Interviewer: The starting design is a 67-residue minibinder: NDEELLSGIAALIKRAREYVKKNGTTMATLVEEYKRRRAAAGDDDDDGDIDMAGFLAFLSALIDADD

Its target is a group-specific protein from Bacillaceae, possibly one domain of it: MSTEKEAVGEYIRNLQGKGFQFKEDAIGFIYFGMDYANANEKLVKIAIEMTLKVQKRFDGSFYLSLLETLKSENIQDKREAYQFIKQKQLL

A model of the two together, with the target as the first chain:
Amino acid sequence: MSTEKEAVGEYIRNLQGKGFQFKEDAIGFIYFGMDYANANEKLVKIAIEMTLKVQKRFDGSFYLSLLETLKSENIQDKREAYQFIKQKQLL
Amino acid sequence: NDEELLSGIAALIKRAREYVKKNGTTMATLVEEYKRRRAAAGDDDDDGDIDMAGFLAFLSALIDADD
């Protein structure tokens, strides 16, 4: 099984099913950031997950800052992203 | 018309990348500036979410002023 095949929209819907709140504007901002940063869906999903782990809710500024940073550091998987975040003491 | 809206957003994003590079800032910084602007205007009933239409208008106006 692989979450790498899961589209961002499906991923968000799965999170909503688990009780995470994503208002329409938050979803729009996720896609805005994806397009702006030229990030693939895998990286976007990583950025969303880490934002929720750190902030306990979706925060657009944190998400975008994280997404841009992961892209610029050429971080391509969740383990790498988690180690980066721990190194920077974001949690 | 969705096609015109999507084309306008794509054009805005292209201009936004150029603006960010030219001015030595980041998109996350611009988002924080918009949030401060809304707070100063007394519009604070948003549940921590960004008003996308307002942000895009803010961004468009900021970029247009730089031209």

How do they fit together?

Designer: The binder's Ile13, Met27, Val31, Ile50, Met52, Phe55, Leu56 and Leu59 cover an aromatic patch formed by target Phe29, Phe32 and Tyr36. Binder Arg17 and Glu32 add hydrogen bonds around it. All structures and binding effects here are computed, and none has been tested experimentally.

Interviewer: The first candidate puts threonine in place of both Arg17 and Val31, and histidine in place of Lys35. Does that affect binding at all?

Designer: In helix 1, Arg17 hydrogen-bonds to the target backbone at Asp35 and Tyr36. In helix 2, Val31 rests against target Phe29 and Ser61, while Lys35 grazes target Asp59 and Ser61. Predicted binding is much weaker, with no reliable placement. Losing arginine's reach may contribute, but no change is isolated.

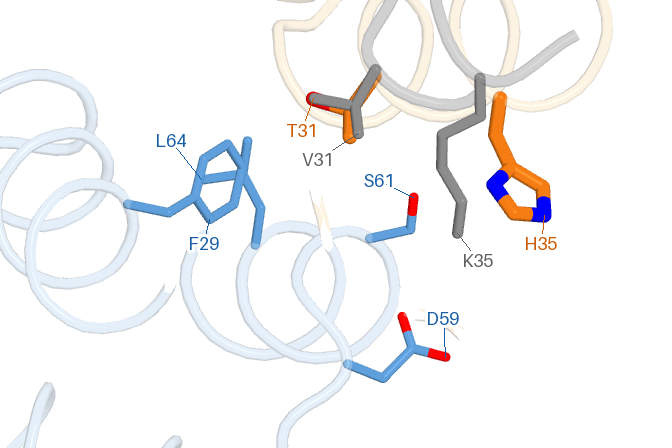
Threonine in place of Val31 and histidine in place of Lys35, old side chains gray and new orange, with target Phe29, Asp59, Ser61 and Leu64 blue. Only one of the repeated predictions is pictured each time, with dashes for its possible hydrogen bonds; a bond that most other predictions lack is treated as absent in the text.

Interviewer: Does asparagine in place of Asp2, with histidine in place of Asp51, hurt binding?

Designer: Asp2 has no lasting contact, while loop residue Asp51 lies near target Asp25. The pair is predicted to help, and this becomes the parent for further changes. His51 only brushes that aspartate, so relief of charge repulsion is the likely reason.

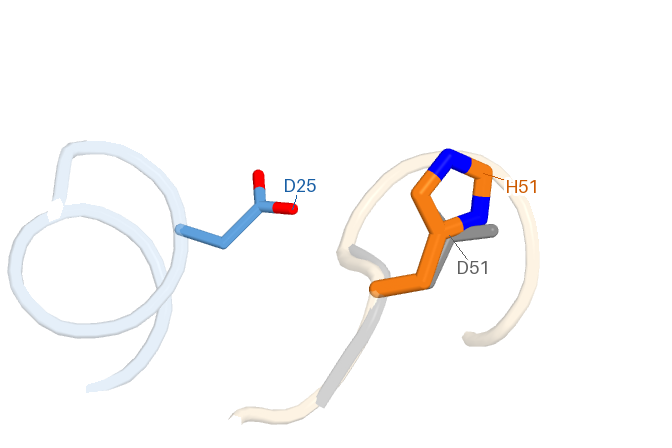
Histidine in place of Asp51, beside target Asp25.

Interviewer: Is leucine in place of Ile13, with aspartate in place of Met52, harmful or helpful?

Designer: Ile13 meets target Phe32, Asp35 and Tyr36; Met52, in helix 3, covers target Asp25, Gly28, Phe29 and Phe32. Very harmful, by prediction. The binder shifts, Leu13 keeps only target Phe32, and Asp52 sits near target Asp25 and Asp59. A carboxylate probably suits this greasy, acid-edged site poorly.

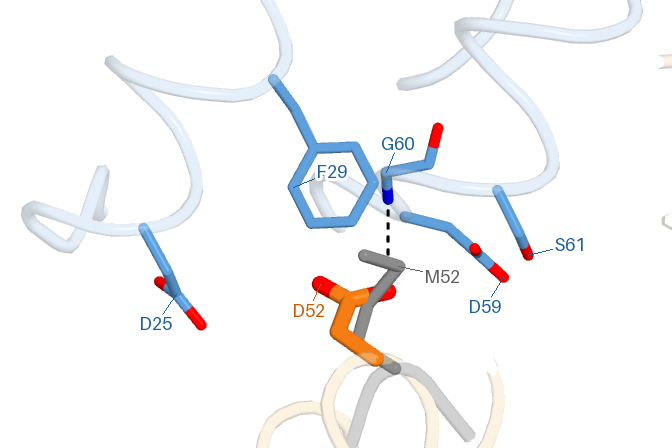
Aspartate in place of Met52, with the old binder overlaid on the new pose, near target Asp25, Phe29 and Asp59.

Interviewer: Does phenylalanine in place of Arg17, with isoleucine in place of Ala28, weaken the interaction?

Designer: Arg17 bonds to the target backbone, and Ala28 in helix 2 lies against target Ser65. The modelled interaction weakens greatly, leaving no dependable pose. Phenylalanine's ring cannot replace those hydrogen bonds, and isoleucine may crowd the surface.

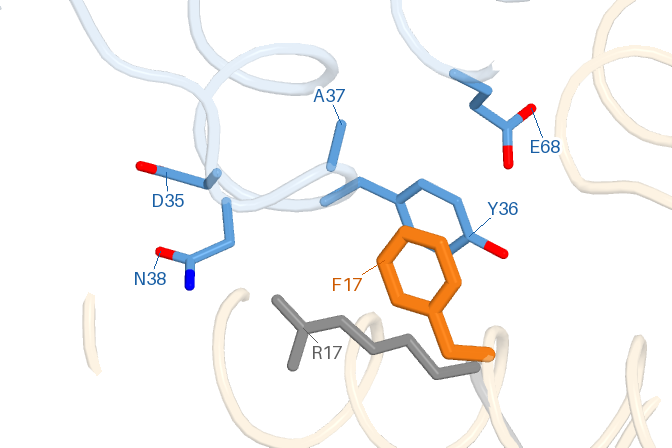
Phenylalanine in place of Arg17, overlaid on the parent's pose, near target Asp35 and Tyr36.

Interviewer: How does a candidate with proline in place of Arg17, alanine in place of Val31 and glycine in place of Met52 compare with the parent?

Designer: Arg17 holds target Tyr36, and the other two share target Phe29. Predicted affinity falls far short. The binder moves, Pro17 lacks the hydrogen bonds, Ala31 keeps only target Ser61, and Gly52 loses steady contact. Proline and glycine may also destabilize their helices.

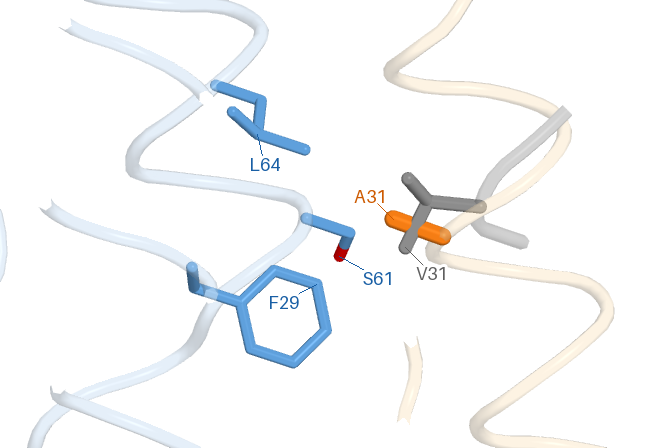
Alanine in place of Val31, near target Phe29, Ser61 and Leu64.

Interviewer: What would you expect from aspartate in place of Glu4, threonine in place of Ser7 and serine in place of His51?

Designer: Only His51 reaches the target, lightly, at Asp25. I would expect weaker binding. Ser51 skims target Asp25 and Phe29, binder Arg17 gains a salt bridge to target Asp35, and binder Met27 leaves target Leu64. These mixed contacts give no clear explanation.

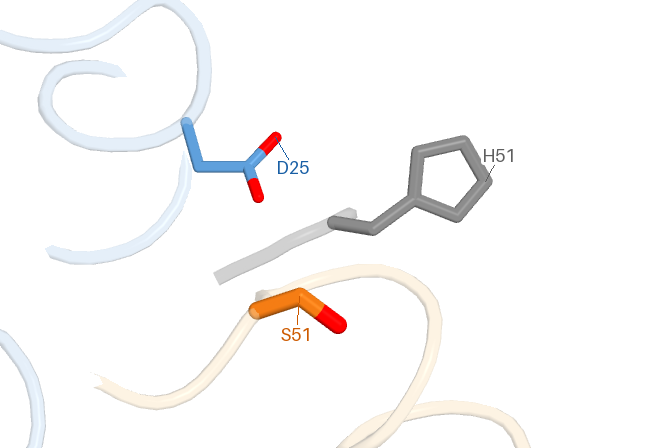
Serine in place of His51, beside target Asp25.

Interviewer: Do leucine in place of Ile13, threonine in place of Val31 and aspartate in place of Met52 do anything to binding?

Designer: All the original residues lie on the target's aromatic patch. Predicted binding weakens sharply, and no trustworthy pose emerges. Polar groups probably disrupt the hydrophobic face.

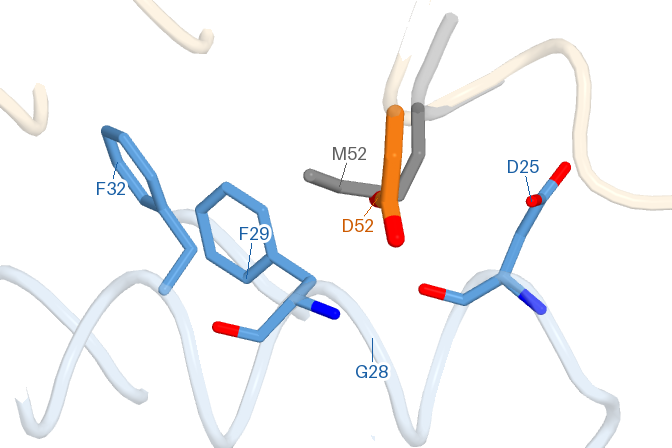
Aspartate in place of Met52, overlaid on the parent's pose, near target Asp25, Gly28, Phe29 and Phe32.

Interviewer: Does arginine in place of Ala16, with isoleucine in place of Thr26, hurt?

Designer: Ala16 just reaches target Tyr36, and loop residue Thr26 has no regular partner on the target. Computed binding suffers badly, with the placement uncertain. Arginine may be too bulky, or the loop may need threonine's hydroxyl.

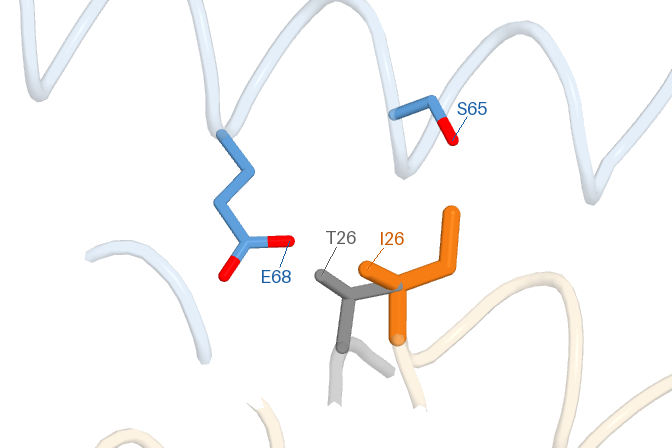
Isoleucine in place of Thr26, near target Ser65 and Glu68.

Interviewer: Is proline in place of Asp46, with glutamine in place of Asp67, harmful or helpful?

Designer: Both are loop residues without sustained target contact. Helpful, the prediction says, and this becomes the parent. Neither new residue engages the target, so contacts don't explain it. Less negative charge or a stiffer loop might.

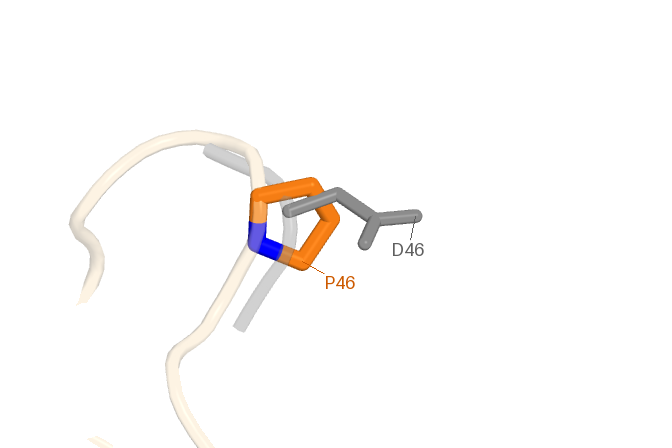
Proline in place of Asp46, with no target residue close enough to draw.

Interviewer: Do proline in place of Glu18, arginine in place of Lys35 and valine in place of Leu62 weaken the interaction?

Designer: Only Lys35 touches the target, faintly, at Asp59 and Ser61. Yes, the modelled interaction weakens. Arg35 forms a salt bridge with target Asp59 but approaches the target's positive Arg57. That repulsion, or proline distorting helix 1, could outweigh the bridge.

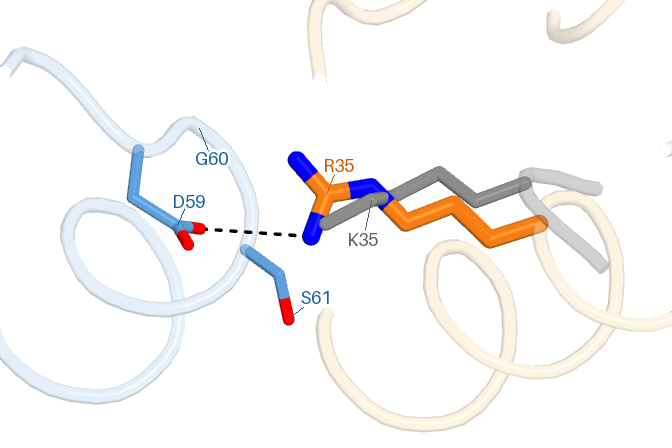
Arginine in place of Lys35, near target Asp59, Gly60 and Ser61.

Interviewer: How does affinity compare with the parent's given aspartate in place of both Glu4 and Ala53, and valine in place of Leu62?

Designer: None of these helical positions holds the target. Predicted affinity closely matches the parent's, and the changes are not kept. The replacements also stay out of the interface, suggesting that Asp4 and Val62 were not the main trouble earlier.

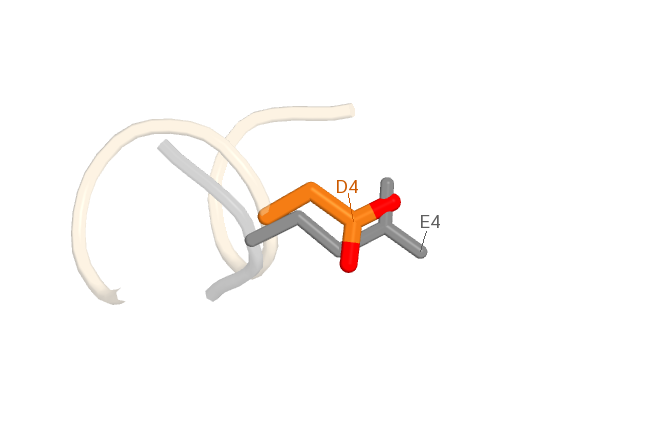
Aspartate in place of Glu4, with no target residue close enough to draw.

Interviewer: What should isoleucine in place of Val31, aspartate in place of His51 and alanine in place of Met52 do?

Designer: Val31 meets target Phe29 and Ser61, His51 grazes target Asp25, and Met52 spans the target from Asp25 to Phe32. Expect much weaker binding. Ile31 adds target Leu64, but Ala52 loses target Gly28 and Phe32, and Asp51 again faces a like charge. Those costs probably dominate.

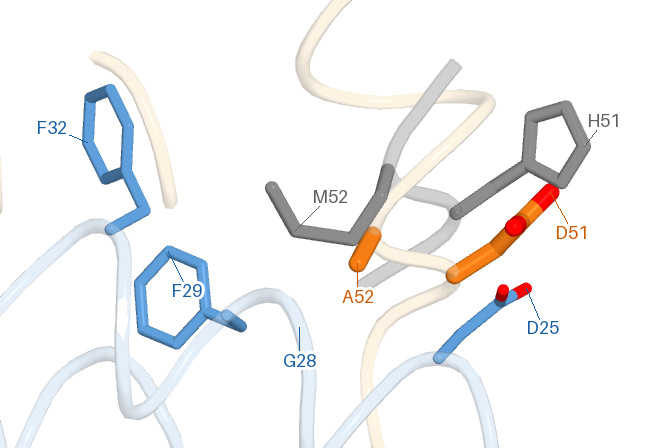
Alanine in place of Met52 and aspartate in place of His51, near target Asp25, Gly28, Phe29 and Phe32.

Interviewer: Do alanine in place of Val31, asparagine in place of His51 and isoleucine in place of Met52 affect binding?

Designer: These are the same residues, around target Asp25, Phe29, Phe32 and Ser61. Predicted binding strengthens, making this the parent. Ile52 retains methionine's contacts, including a backbone hydrogen bond to target Asp25, while Ala31 and Asn51 touch only lightly. Binder Met27 gains a backbone hydrogen bond to target Glu68, and binder Ala28 reaches target Leu64. Perhaps the smaller Ala31 lets helix 2 settle closer.

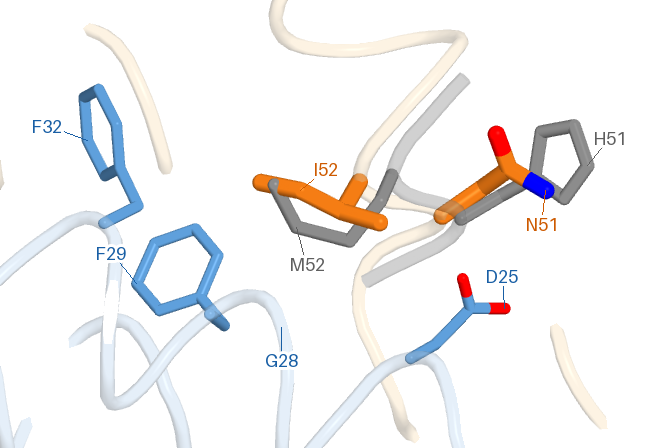
Isoleucine in place of Met52 and asparagine in place of His51, near target Asp25, Gly28, Phe29 and Phe32.

Interviewer: Does lysine in place of Ile13, with tyrosine in place of both Arg17 and Ala28, hurt?

Designer: Ile13 and Arg17 share target Asp35 and Tyr36, while Ala28 meets target Leu64, Ser65 and Glu68. It hurts predicted binding severely. Lys13 bonds to the backbone of target Asp35 but leaves the aromatic rings, Tyr17 loses arginine's hydrogen bonds, and Tyr28 loses target Leu64 and Glu68. Any of these could matter.

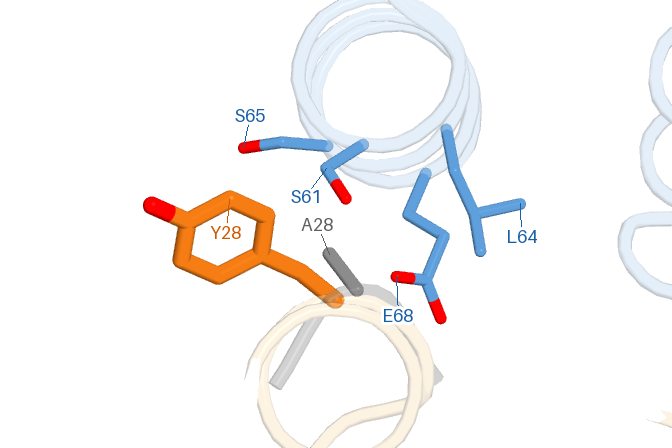
Tyrosine in place of Ala28, near target Ser61, Leu64, Ser65 and Glu68.

Interviewer: Is glutamine in place of Arg17, with threonine in place of Glu32, harmful or helpful?

Designer: Arg17 bonds to the target backbone at Asp35 and Tyr36, and Glu32 in helix 2 to target Ser61. Harmful, as modelled. Gln17 keeps the bond to target Tyr36 alone, and Thr32 hardly reaches the serine. Both may simply be too short.

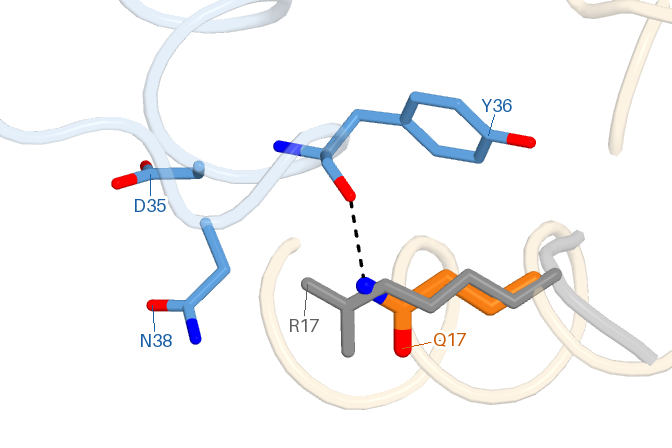
Glutamine in place of Arg17, near target Asp35, Tyr36 and Asn38.

Interviewer: Does arginine in place of Asn51, with valine in place of Leu56, weaken the interaction?

Designer: Asn51 skims target Asp25, and Leu56 in helix 3 leans on target Phe32. The predicted interaction is far weaker. Arg51 forms no salt bridge, and Val56 falls out of contact, probably leaving the ring less covered.

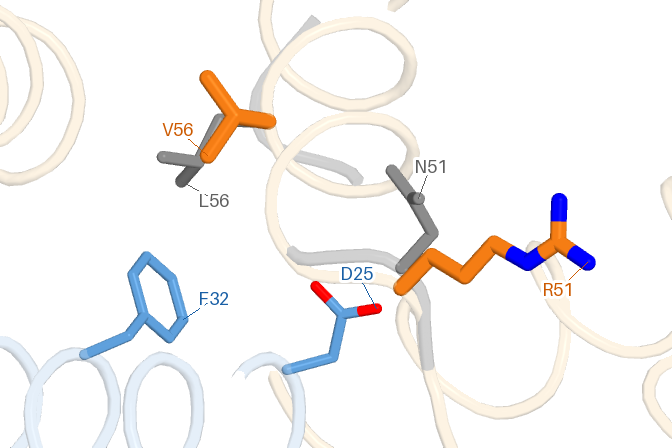
Arginine in place of Asn51 and valine in place of Leu56, near target Asp25 and Phe32.

Interviewer: How does a candidate with glutamate in place of Val20, methionine in place of Ala28 and tyrosine in place of Glu32 compare?

Designer: Val20 brushes target Tyr36, Ala28 nestles against target Leu64 and Ser65, and Glu32 bonds to target Ser61. Computed affinity is far below the parent's, without a reliable pose. Extra bulk on helix 2 may prevent a close fit.

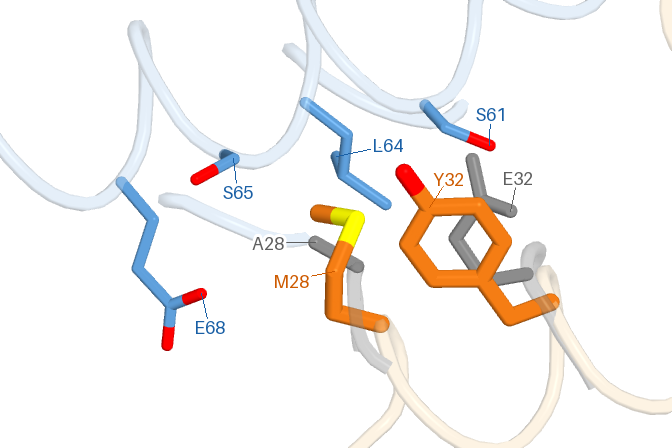
Methionine in place of Ala28 and tyrosine in place of Glu32, near target Ser61, Leu64, Ser65 and Glu68.

Interviewer: What would you expect from valine in place of Ile13 and tyrosine in place of Asn51?

Designer: Ile13 covers target Phe32, Asp35 and Tyr36, while Asn51 borders target Asp25. I would expect far weaker binding. Tyr51 hydrogen-bonds to target Lys23, but Val13 keeps only target Phe32, and the binder shifts, losing its bonds to target Glu68. The new edge contact apparently cannot compensate.

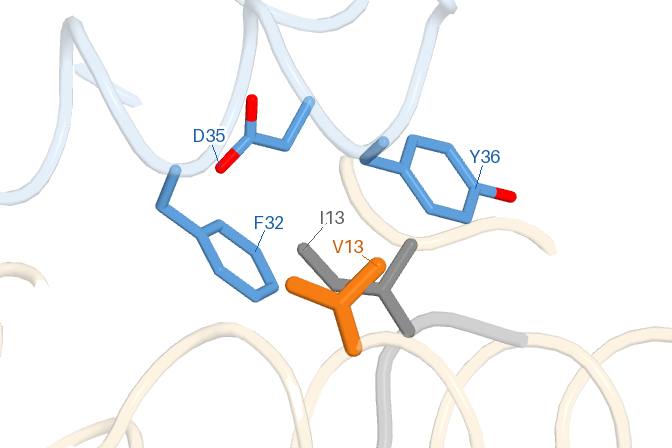
Valine in place of Ile13, near target Phe32, Asp35 and Tyr36.

Interviewer: Which design comes out best?

Designer: The one carrying Asn2, Ala31, Pro46, Asn51, Ile52 and Gln67: NNEELLSGIAALIKRAREYVKKNGTTMATLAEEYKRRRAAAGDDDPDGDINIAGFLAFLSALIDADQ

It is predicted to bind far better than the start, with a confidently modelled interface.

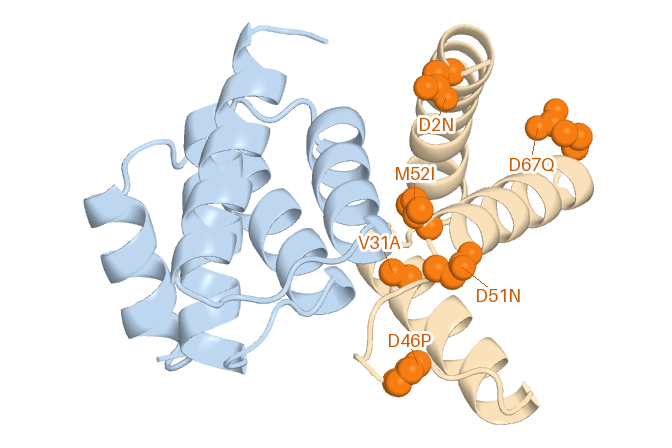
The final complex, target pale blue and binder pale orange, with side chains that differ from the start as orange spheres.

Interviewer: What does this target want from a binder?

Designer: The predictions favor hydrophobic cover over target Phe29, Phe32 and Tyr36, supplied by binder Ile13, Met27, Ile50, Phe55, Leu56, Leu59 and isoleucine or methionine at 52. Around that, they favor long polar side chains: Arg17 for the target backbone, Glu32 for target Ser61 and Lys35 for target Asp59. Small residues at binder positions 28 and 31 appear to suit helix 2's close approach, as asparagine or histidine at 51 suits the spot beside target Asp25.

They disfavor acids at binder positions 51 and 52, shorter side chains at 13, 52 and 56, bulk at 28, replacing Arg17, and proline within helix 1. Because every candidate combines changes, each of these preferences remains an inference.